Designing a nanobody against Equ c 1

The nanobody studied here covers a patch of the major horse allergen Equ c 1 where beta strands expose aromatic and aliphatic side chains, bordered by charged loops and a helix. All structures and outcomes below are computed rather than measured, from predicted complexes assessed where the two proteins meet.

Target sequence: MKLLLLCLGLILVCAQQEENSDVAIRNFDISKISGEWYSIFLASDVKEKIEENGSMRVFVDVIRALDNSSLYAEYQTKVNGECTEFPMVFDKTEEDGVYSLNYDGYNVFRISEFENDEHIILYLVNFDKDRPFQLFEFYAREPDVSPEIKEEFVKIVQKRGIVKENIIDLTKIDRCFQLRGNGVAQA

Starting nanobody: DVQLVESGGGLVQAGGSLRLSCAASGFTFRTSIMYWGRQAPGKGREWVSGIVLAGLYIYYASSVKGRFTISRDNAKNTLYLQMNNLKPEDTALYYCATILLLGPLDAPTGLYWGQGTQVTVSS

Predicted structure:
Amino acid sequence: MKLLLLCLGLILVCAQQEENSDVAIRNFDISKISGEWYSIFLASDVKEKIEENGSMRVFVDVIRALDNSSLYAEYQTKVNGECTEFPMVFDKTEEDGVYSLNYDGYNVFRISEFENDEHIILYLVNFDKDRPFQLFEFYAREPDVSPEIKEEFVKIVQKRGIVKENIIDLTKIDRCFQLRGNGVAQA
Amino acid sequence: DVQLVESGGGLVQAGGSLRLSCAASGFTFRTSIMYWGRQAPGKGREWVSGIVLAGLYIYYASSVKGRFTISRDNAKNTLYLQMNNLKPEDTALYYCATILLLGPLDAPTGLYWGQGTQVTVSS
């Protein structure tokens, strides 16, 4: 048994050496989630969901952790040239860092820290109709991030099979900033 | 390595039933999103049913809703598809698949497929 455990330990070290990730993606400490966030990127294998007037083309304003461990969030969206805002509640699941939401179908997603606690990635799977689709959302504490951070995000989503044309840099569009800070306190 | 091994296919008469199984290994099964898909001869793949976590959400294609039931046994790392009231148009290669929600985001893919089990429904 001791010799077997040593062999397993060596196998684990060899397996870790083959893992070549230059990007630090970690579980996000949810106690740090509350406050202002900015939508930096959208990426999906279903382009129509994130195009102009798409249901997933939304811009985060603020997230608050609730007492029951759910998350309250406020978003803006632009539909036919008009910016509007709406609230959402993300339901906690039994898995830490995993939430669910009914919005244009059923959604389940996880929140990961990207580089540091000022950047998060939401990796979401949607069950709308005949096939599931995936969606990546990149949020930052500031309205924009460095070109290097943008480049790393693009590498991540391309590894998941999302083509470059389906990756949208939201920092280059109208994100309805004039509506930010309009507190919608509806329980 | 992710492995998905389907079984339980076969020849059955219209109106009959089959139960498919998918044995999973090489990943954390209980936190996975699991699916059944199928491919009829000369046609593209279509999604049949999916199950999120321990049954938090269950999806069925309209063509099978009310006839097929997806379930999972997390203790046995096994996904099931109970197929009732089978029709000739259900004839296909049935395969299970997984999307690893909690897996590394920088892995080459999050979608994995089994080899499939043949279901043939005779009229």

Numbering runs sequentially along each chain. At the start, the binder's CDR1 reaches target E95, V125 and F127, CDR2 covers target Y106, V108 and F127, and CDR3 extends across target R110, Y123 and R160. Each round mutates the parent, meaning the best design so far.

1. What do L53->F, G103->A and A107->E do together? Result: They are predicted to boost binding greatly. In CDR2, L53 only grazes target T93 and E95, whereas the broader F53 ring rests on E95 and V98. In CDR3, A103 keeps the backbone hydrogen bond to target R110 and adds one to R160, while E107 stays peripheral. Fuller packing and a steadier loop may both contribute. All three mutations carry forward.

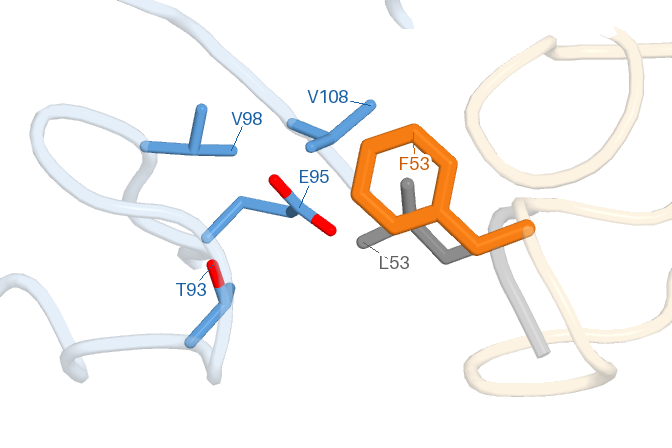
L53->F is shown with the old side chain gray, the new one orange, and target T93, E95, V98 and V108 blue. Dashes in these pictures mark polar contacts in a single prediction; the discussion ignores those that don't recur across predictions.

2. How does CDR3 respond to L100->W and A103->I? Result: The variant scores far below the parent. Like the leucine it replaces, W100 merely brushes target Y123 and R160. I103 loses the backbone hydrogen bonds to target R110 and R160, and the binder shifts, suggesting that the added bulk unseats the loop.

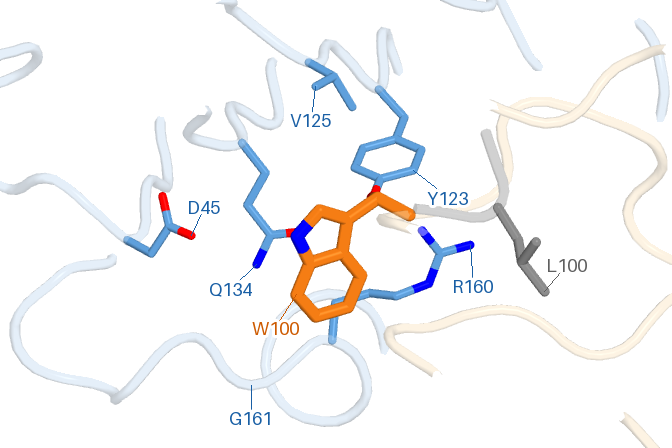
L100->W is shown with target Y123, V125, Q134 and R160.

3. What follows from L101->I, L105->I and P108->L? Result: This set is predicted to be deleterious. Both isoleucines keep their hydrophobic partners around target Y123, and L108 remains at the edge near target K159, but binder L102 no longer lies against target R110. The contacts offer no clear explanation.

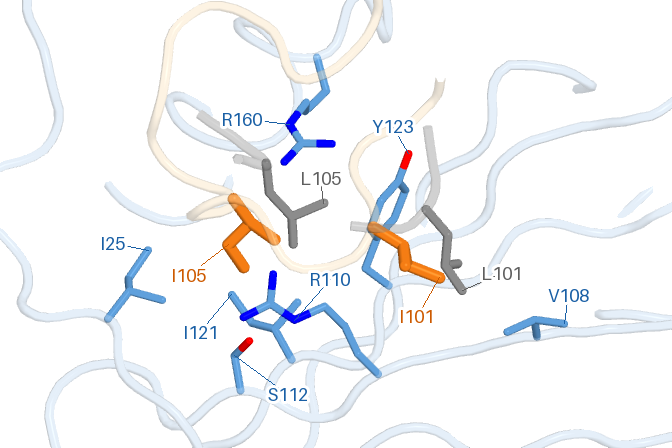
L105->I and L101->I appear with target I25, V108, R110, I121 and Y123.

4. Where do L102->D and T109->Q leave the design? Result: It is far inferior by the score. Binder L102 lies along target R110 and hydrogen-bonds to it through the backbone. D102 hardly reaches it despite the complementary charge, and binder A103 loses its bond to R110 too. Position 109 stays marginal, so the disruption at R110 is the likelier cause.

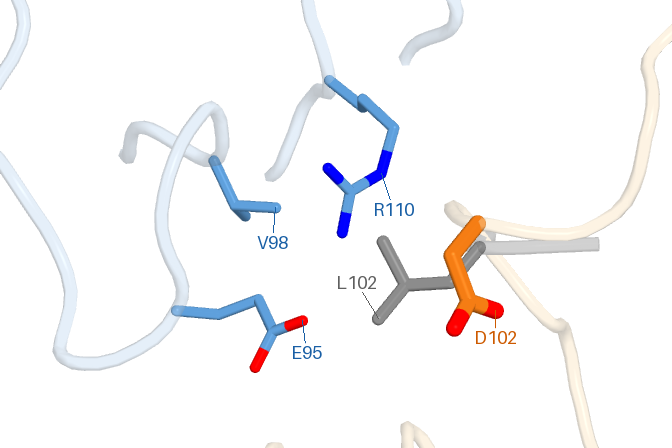
L102->D is drawn beside target E95, V98 and R110.

5. What is the effect of Y35->M and L111->Q? Result: The pair is predicted to be beneficial. In CDR1, Y35 has no consistent contact in this parent, whereas M35 settles against target F127 and P132, perhaps because a flexible chain fits there more easily. Position 111 in CDR3 goes from no stable contact to skimming target Q134, and binder V52, Y59 and L105 gain packing. Both mutations join the parent.

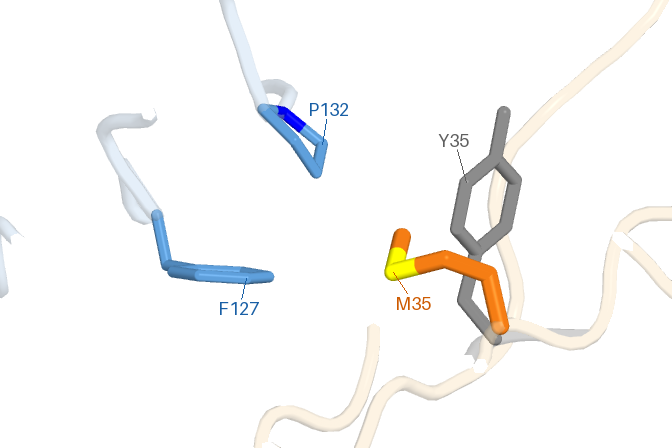
Y35->M is shown near target F127 and P132, with the old binder laid onto the new pose.

6. How do F29->I, L102->Y and G110->T fare? Result: They are predicted to diminish binding sharply. Position 29 stays off the interface. Y102 trades packing on target R110 for E95 and V98, and binder T110 adds a hydrogen bond to target R160. Meanwhile, the salt bridge from binder R30 moves from target E95 to E94. The new contacts apparently do not repay those displaced.

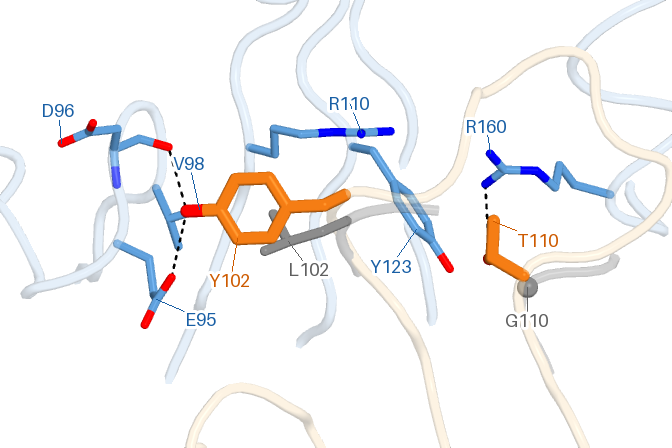
L102->Y and G110->T appear with target E95, V98, R110 and R160.

7. What happens with M35->Y, E107->D and Q111->L? Result: The design scores below the parent. Y35 covers target F127 and P132 here, as methionine does. The shorter D107 lacks the backbone hydrogen bond that E107 makes to target R160 in this parent, and L111 leaves target Q134. Binder R30 also loses its salt bridge to target E95, so several losses could be responsible.

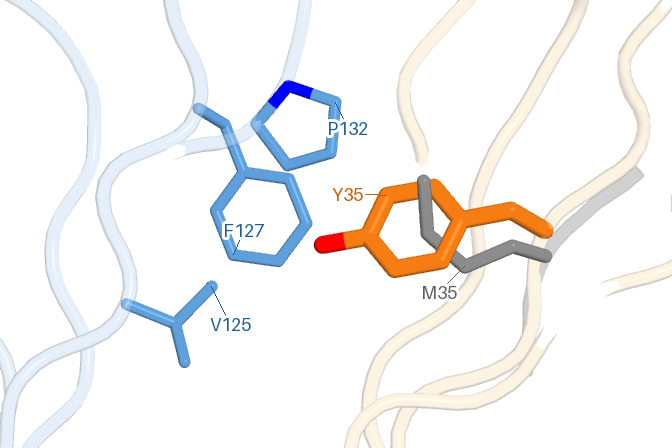
M35->Y is drawn with target V125, F127 and P132.

8. How does the parent take P104->S, L105->I and Q111->R? Result: The combination is predicted to be deleterious. S104 loses proline's backbone hydrogen bond to target R160, and I105 leaves target I25, R110, I121 and Y123 for V23. R111 forms a salt bridge with target D45, but the binder sits differently overall. Proline's rigidity may help hold CDR3 in place.

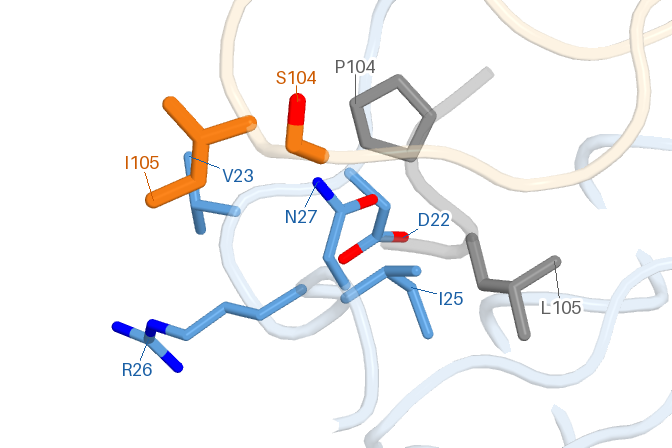
L105->I and P104->S are shown near target V23, I25, R26 and N27, with the old binder laid onto the new pose.

9. What comes of V52->Y, L101->I and L102->E? Result: This variant is much inferior by the score. Y52 extends CDR2 packing to target Y106. However, I101 loses the backbone hydrogen bond to target R110, and E102 keeps its own bond but stops packing there. As in round 4, an acid seems a poor substitute for leucine against this arginine.

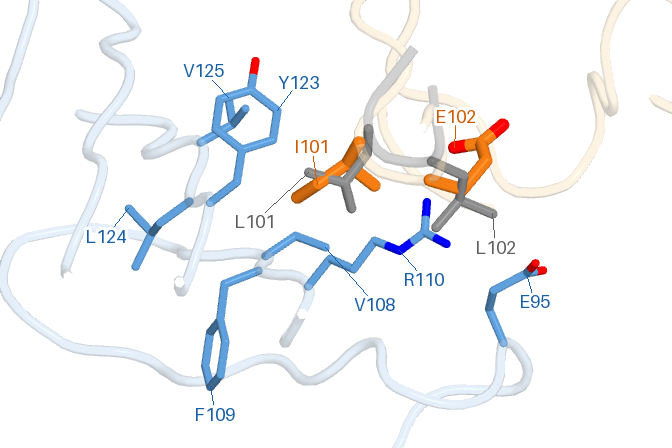
L101->I and L102->E appear with target V108, F109, R110 and Y123.

10. What do E107->P and G110->S bring? Result: They are predicted to diminish binding. Binder S110 hydrogen-bonds to target Y123 and R160, where glycine offers little. Yet binder positions 107 and 103 both lose backbone bonds to R160, which suggests that a new side-chain bond does not readily replace the loop's backbone arrangement.

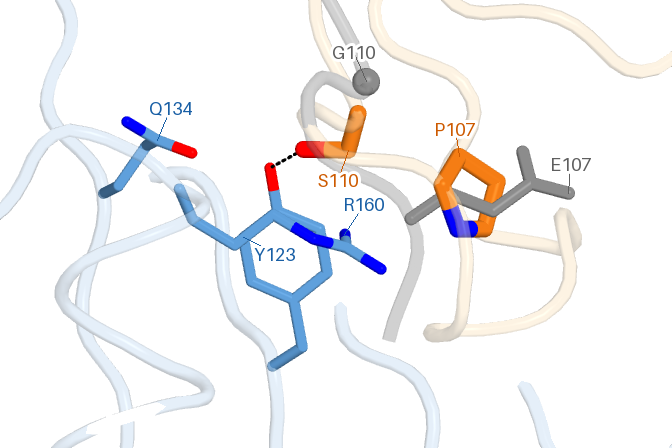
G110->S and E107->P are drawn with target Y123, Q134 and R160.

11. How does a design with F53->I, L101->V and Q111->V compare? Result: It scores far below the parent. I53 meets target E94 instead of E95 and V98. V101 retains target Y123 but loses F109 and the backbone bond to R110, while position 111 remains peripheral. The smaller side chains at 53 and 101 probably underfill their sites.

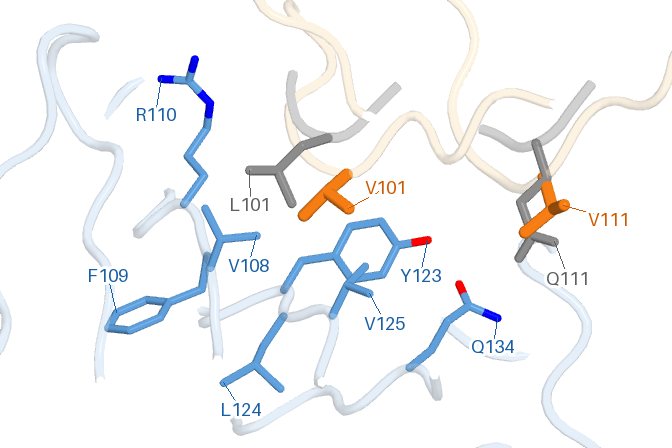
L101->V and Q111->V are shown with target F109, R110, Y123 and Q134.

12. What about T31->D, M35->Y and E107->P? Result: Together they are predicted to be strongly deleterious. T31 rests against target E95, so D31 brings negative charges close together, and binder R30 loses its salt bridge there. Repulsion is a plausible cause, although Y35 also loses target F127 and P107 loses the backbone bond to target R160.

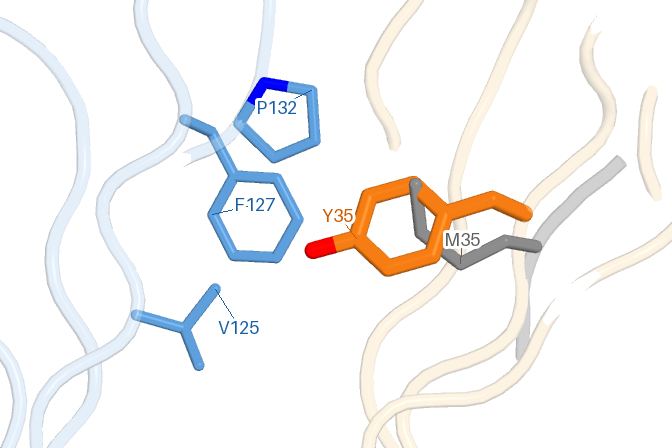
M35->Y appears beside target V125, F127 and P132.

13. How does CDR2 respond to L56->I and Y57->L? Result: The pair is inferior by the score. I56 preserves the contact with target T93. Y57 spans target Y106 and F127, whereas L57 reaches only Y106, suggesting that a ring better suits this aromatic surface.

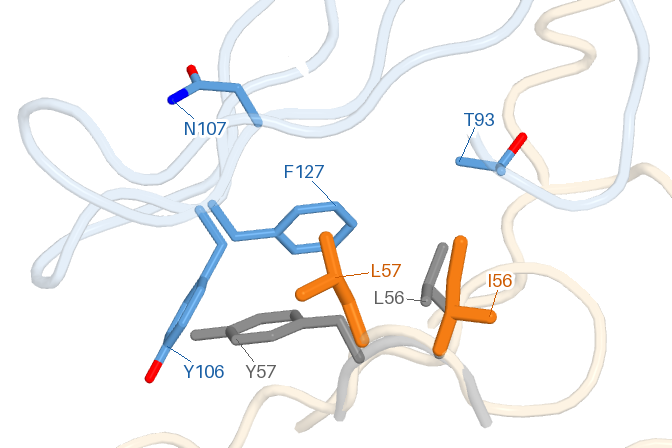
Y57->L and L56->I are drawn with target T93, Y106 and F127.

14. What follows from T31->G, D106->S and E107->P? Result: These mutations are predicted to diminish binding. G31 has no side chain to rest on target E95, S106 gives up target I25, and P107 loses the bond to target R160. The binder shifts, and its A103 and P104 lose their backbone bonds to R160 as well, which likely loosens CDR3.

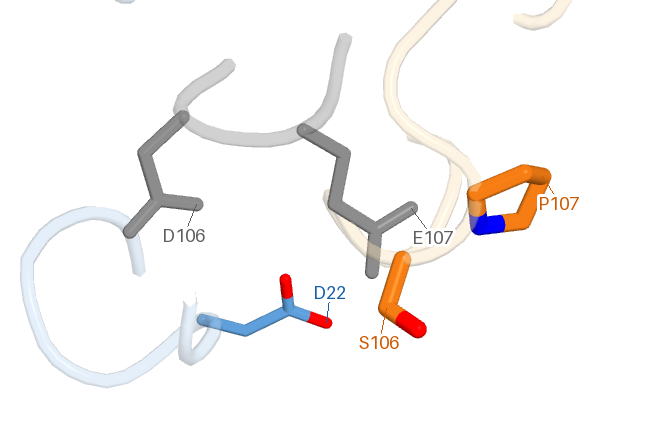
D106->S and E107->P are shown with target D22, the old binder laid onto the new pose.

15. Where do I33->L and L105->I lead? Result: The variant scores below the parent. In CDR1, L33 keeps target V125 but exchanges F127 for V108. I105 stops packing against target R110 and gains a backbone bond to R160, while binder A103 loses its own. These swaps preserve size and hydrophobicity, so branching appears to matter at one or both sites.

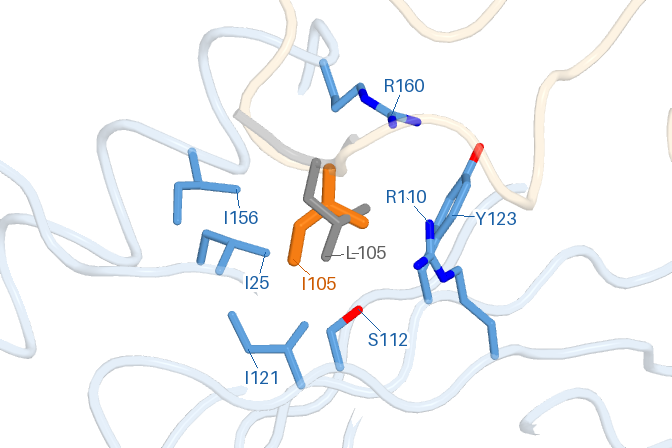
L105->I appears with target I25, R110, I121, Y123 and R160.

16. What is the effect of V52->P, Y59->W and L101->F? Result: The set is predicted to be deleterious. F101 spreads further than leucine, reaching target V98, V108 and V125, and W59 adds a hydrogen bond to the backbone of target D128. P52 loses target V108, however, and binder M35, L102 and E107 lose interactions with target F127, R110 and R160, respectively. The larger rings may disturb their neighbors.

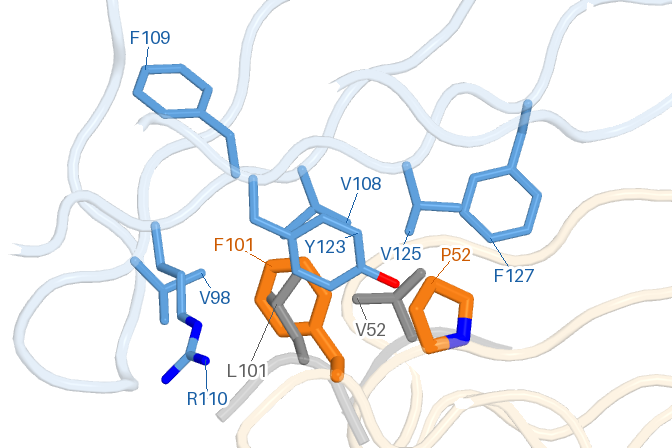
L101->F and V52->P are drawn with target V98, V108, R110, Y123 and F127.

17. How do M35->V, F53->V and D106->E fare? Result: The design is inferior by the score. V35 no longer reaches target F127 and P132, and V53 leaves target E95 and V98. E106 keeps target I25 and adds a backbone bond to K159, apparently too little to offset the lost packing.

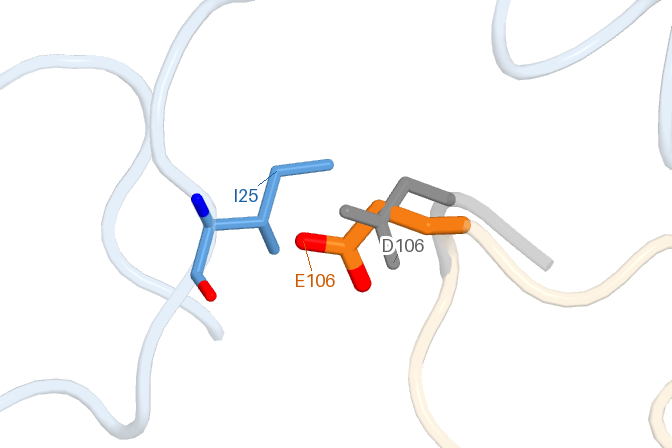
D106->E is shown beside target I25.

18. What happens with T31->S and Y59->F? Result: The pair is predicted to be roughly neutral, and the parent is retained. S31 rests on target E95 as threonine does, and F59 keeps target F127 while losing P132. Other contacts rearrange, but the threonine methyl and tyrosine hydroxyl seem dispensable when removed together.

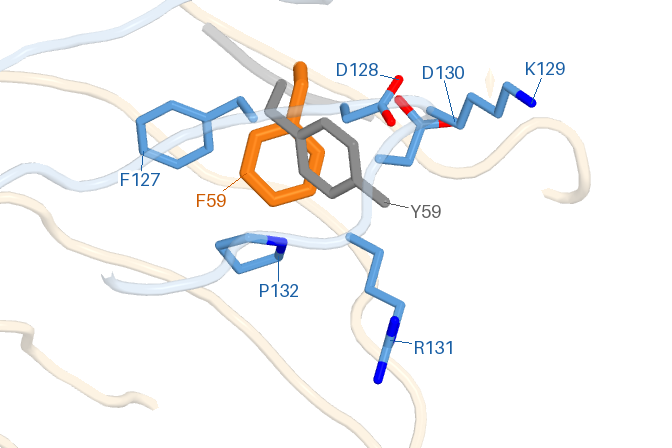
Y59->F appears with target F127, K129, D130 and P132.

The best design overall comes from round 5 and carries Y35->M, L53->F, G103->A, A107->E and L111->Q. It scores far above the starting nanobody, and its interface is predicted with moderate confidence.

Final nanobody: DVQLVESGGGLVQAGGSLRLSCAASGFTFRTSIMMWGRQAPGKGREWVSGIVFAGLYIYYASSVKGRFTISRDNAKNTLYLQMNNLKPEDTALYYCATILLLAPLDEPTGQYWGQGTQVTVSS

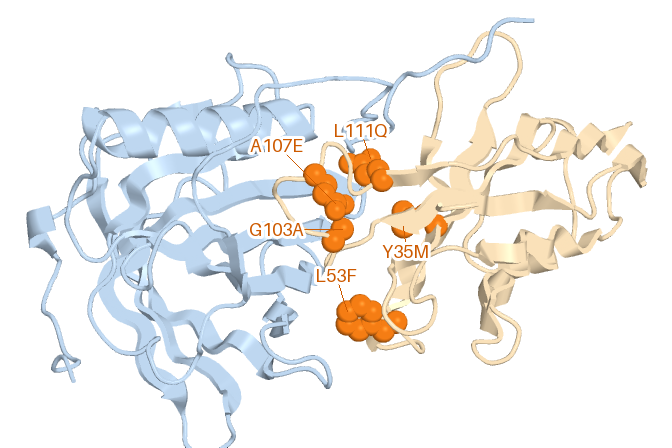
The final complex shows the target in pale blue and the binder in pale orange, with side chains that differ from the start as orange spheres.

Because every round combines mutations, this target's preferences at single positions are inferences. The predictions favor hydrophobic cover over target V108, V125, F127 and P132, supplied by aliphatic binder residues I33, V52 and I99, flexible M35, and rings at 47, 57 and 59. Around target E95, they favor an aromatic F53, a positive R30 and a small, uncharged hydroxyl side chain at binder position 31.

In CDR3, the predictions favor leucines at 101, 102 and 105 against the target surface formed by I25, R110, I121 and Y123. They also favor a small A103, a rigid P104 and E107, in a loop whose backbone hydrogen-bonds to target R110 and R160. They argue against acids at binder positions 31 and 102, bulk at 103, proline at 107, and beta-branched replacements at 35, 53, 101 and 105. Above all, they favor keeping the existing fit around the two target arginines over adding contacts that disturb it.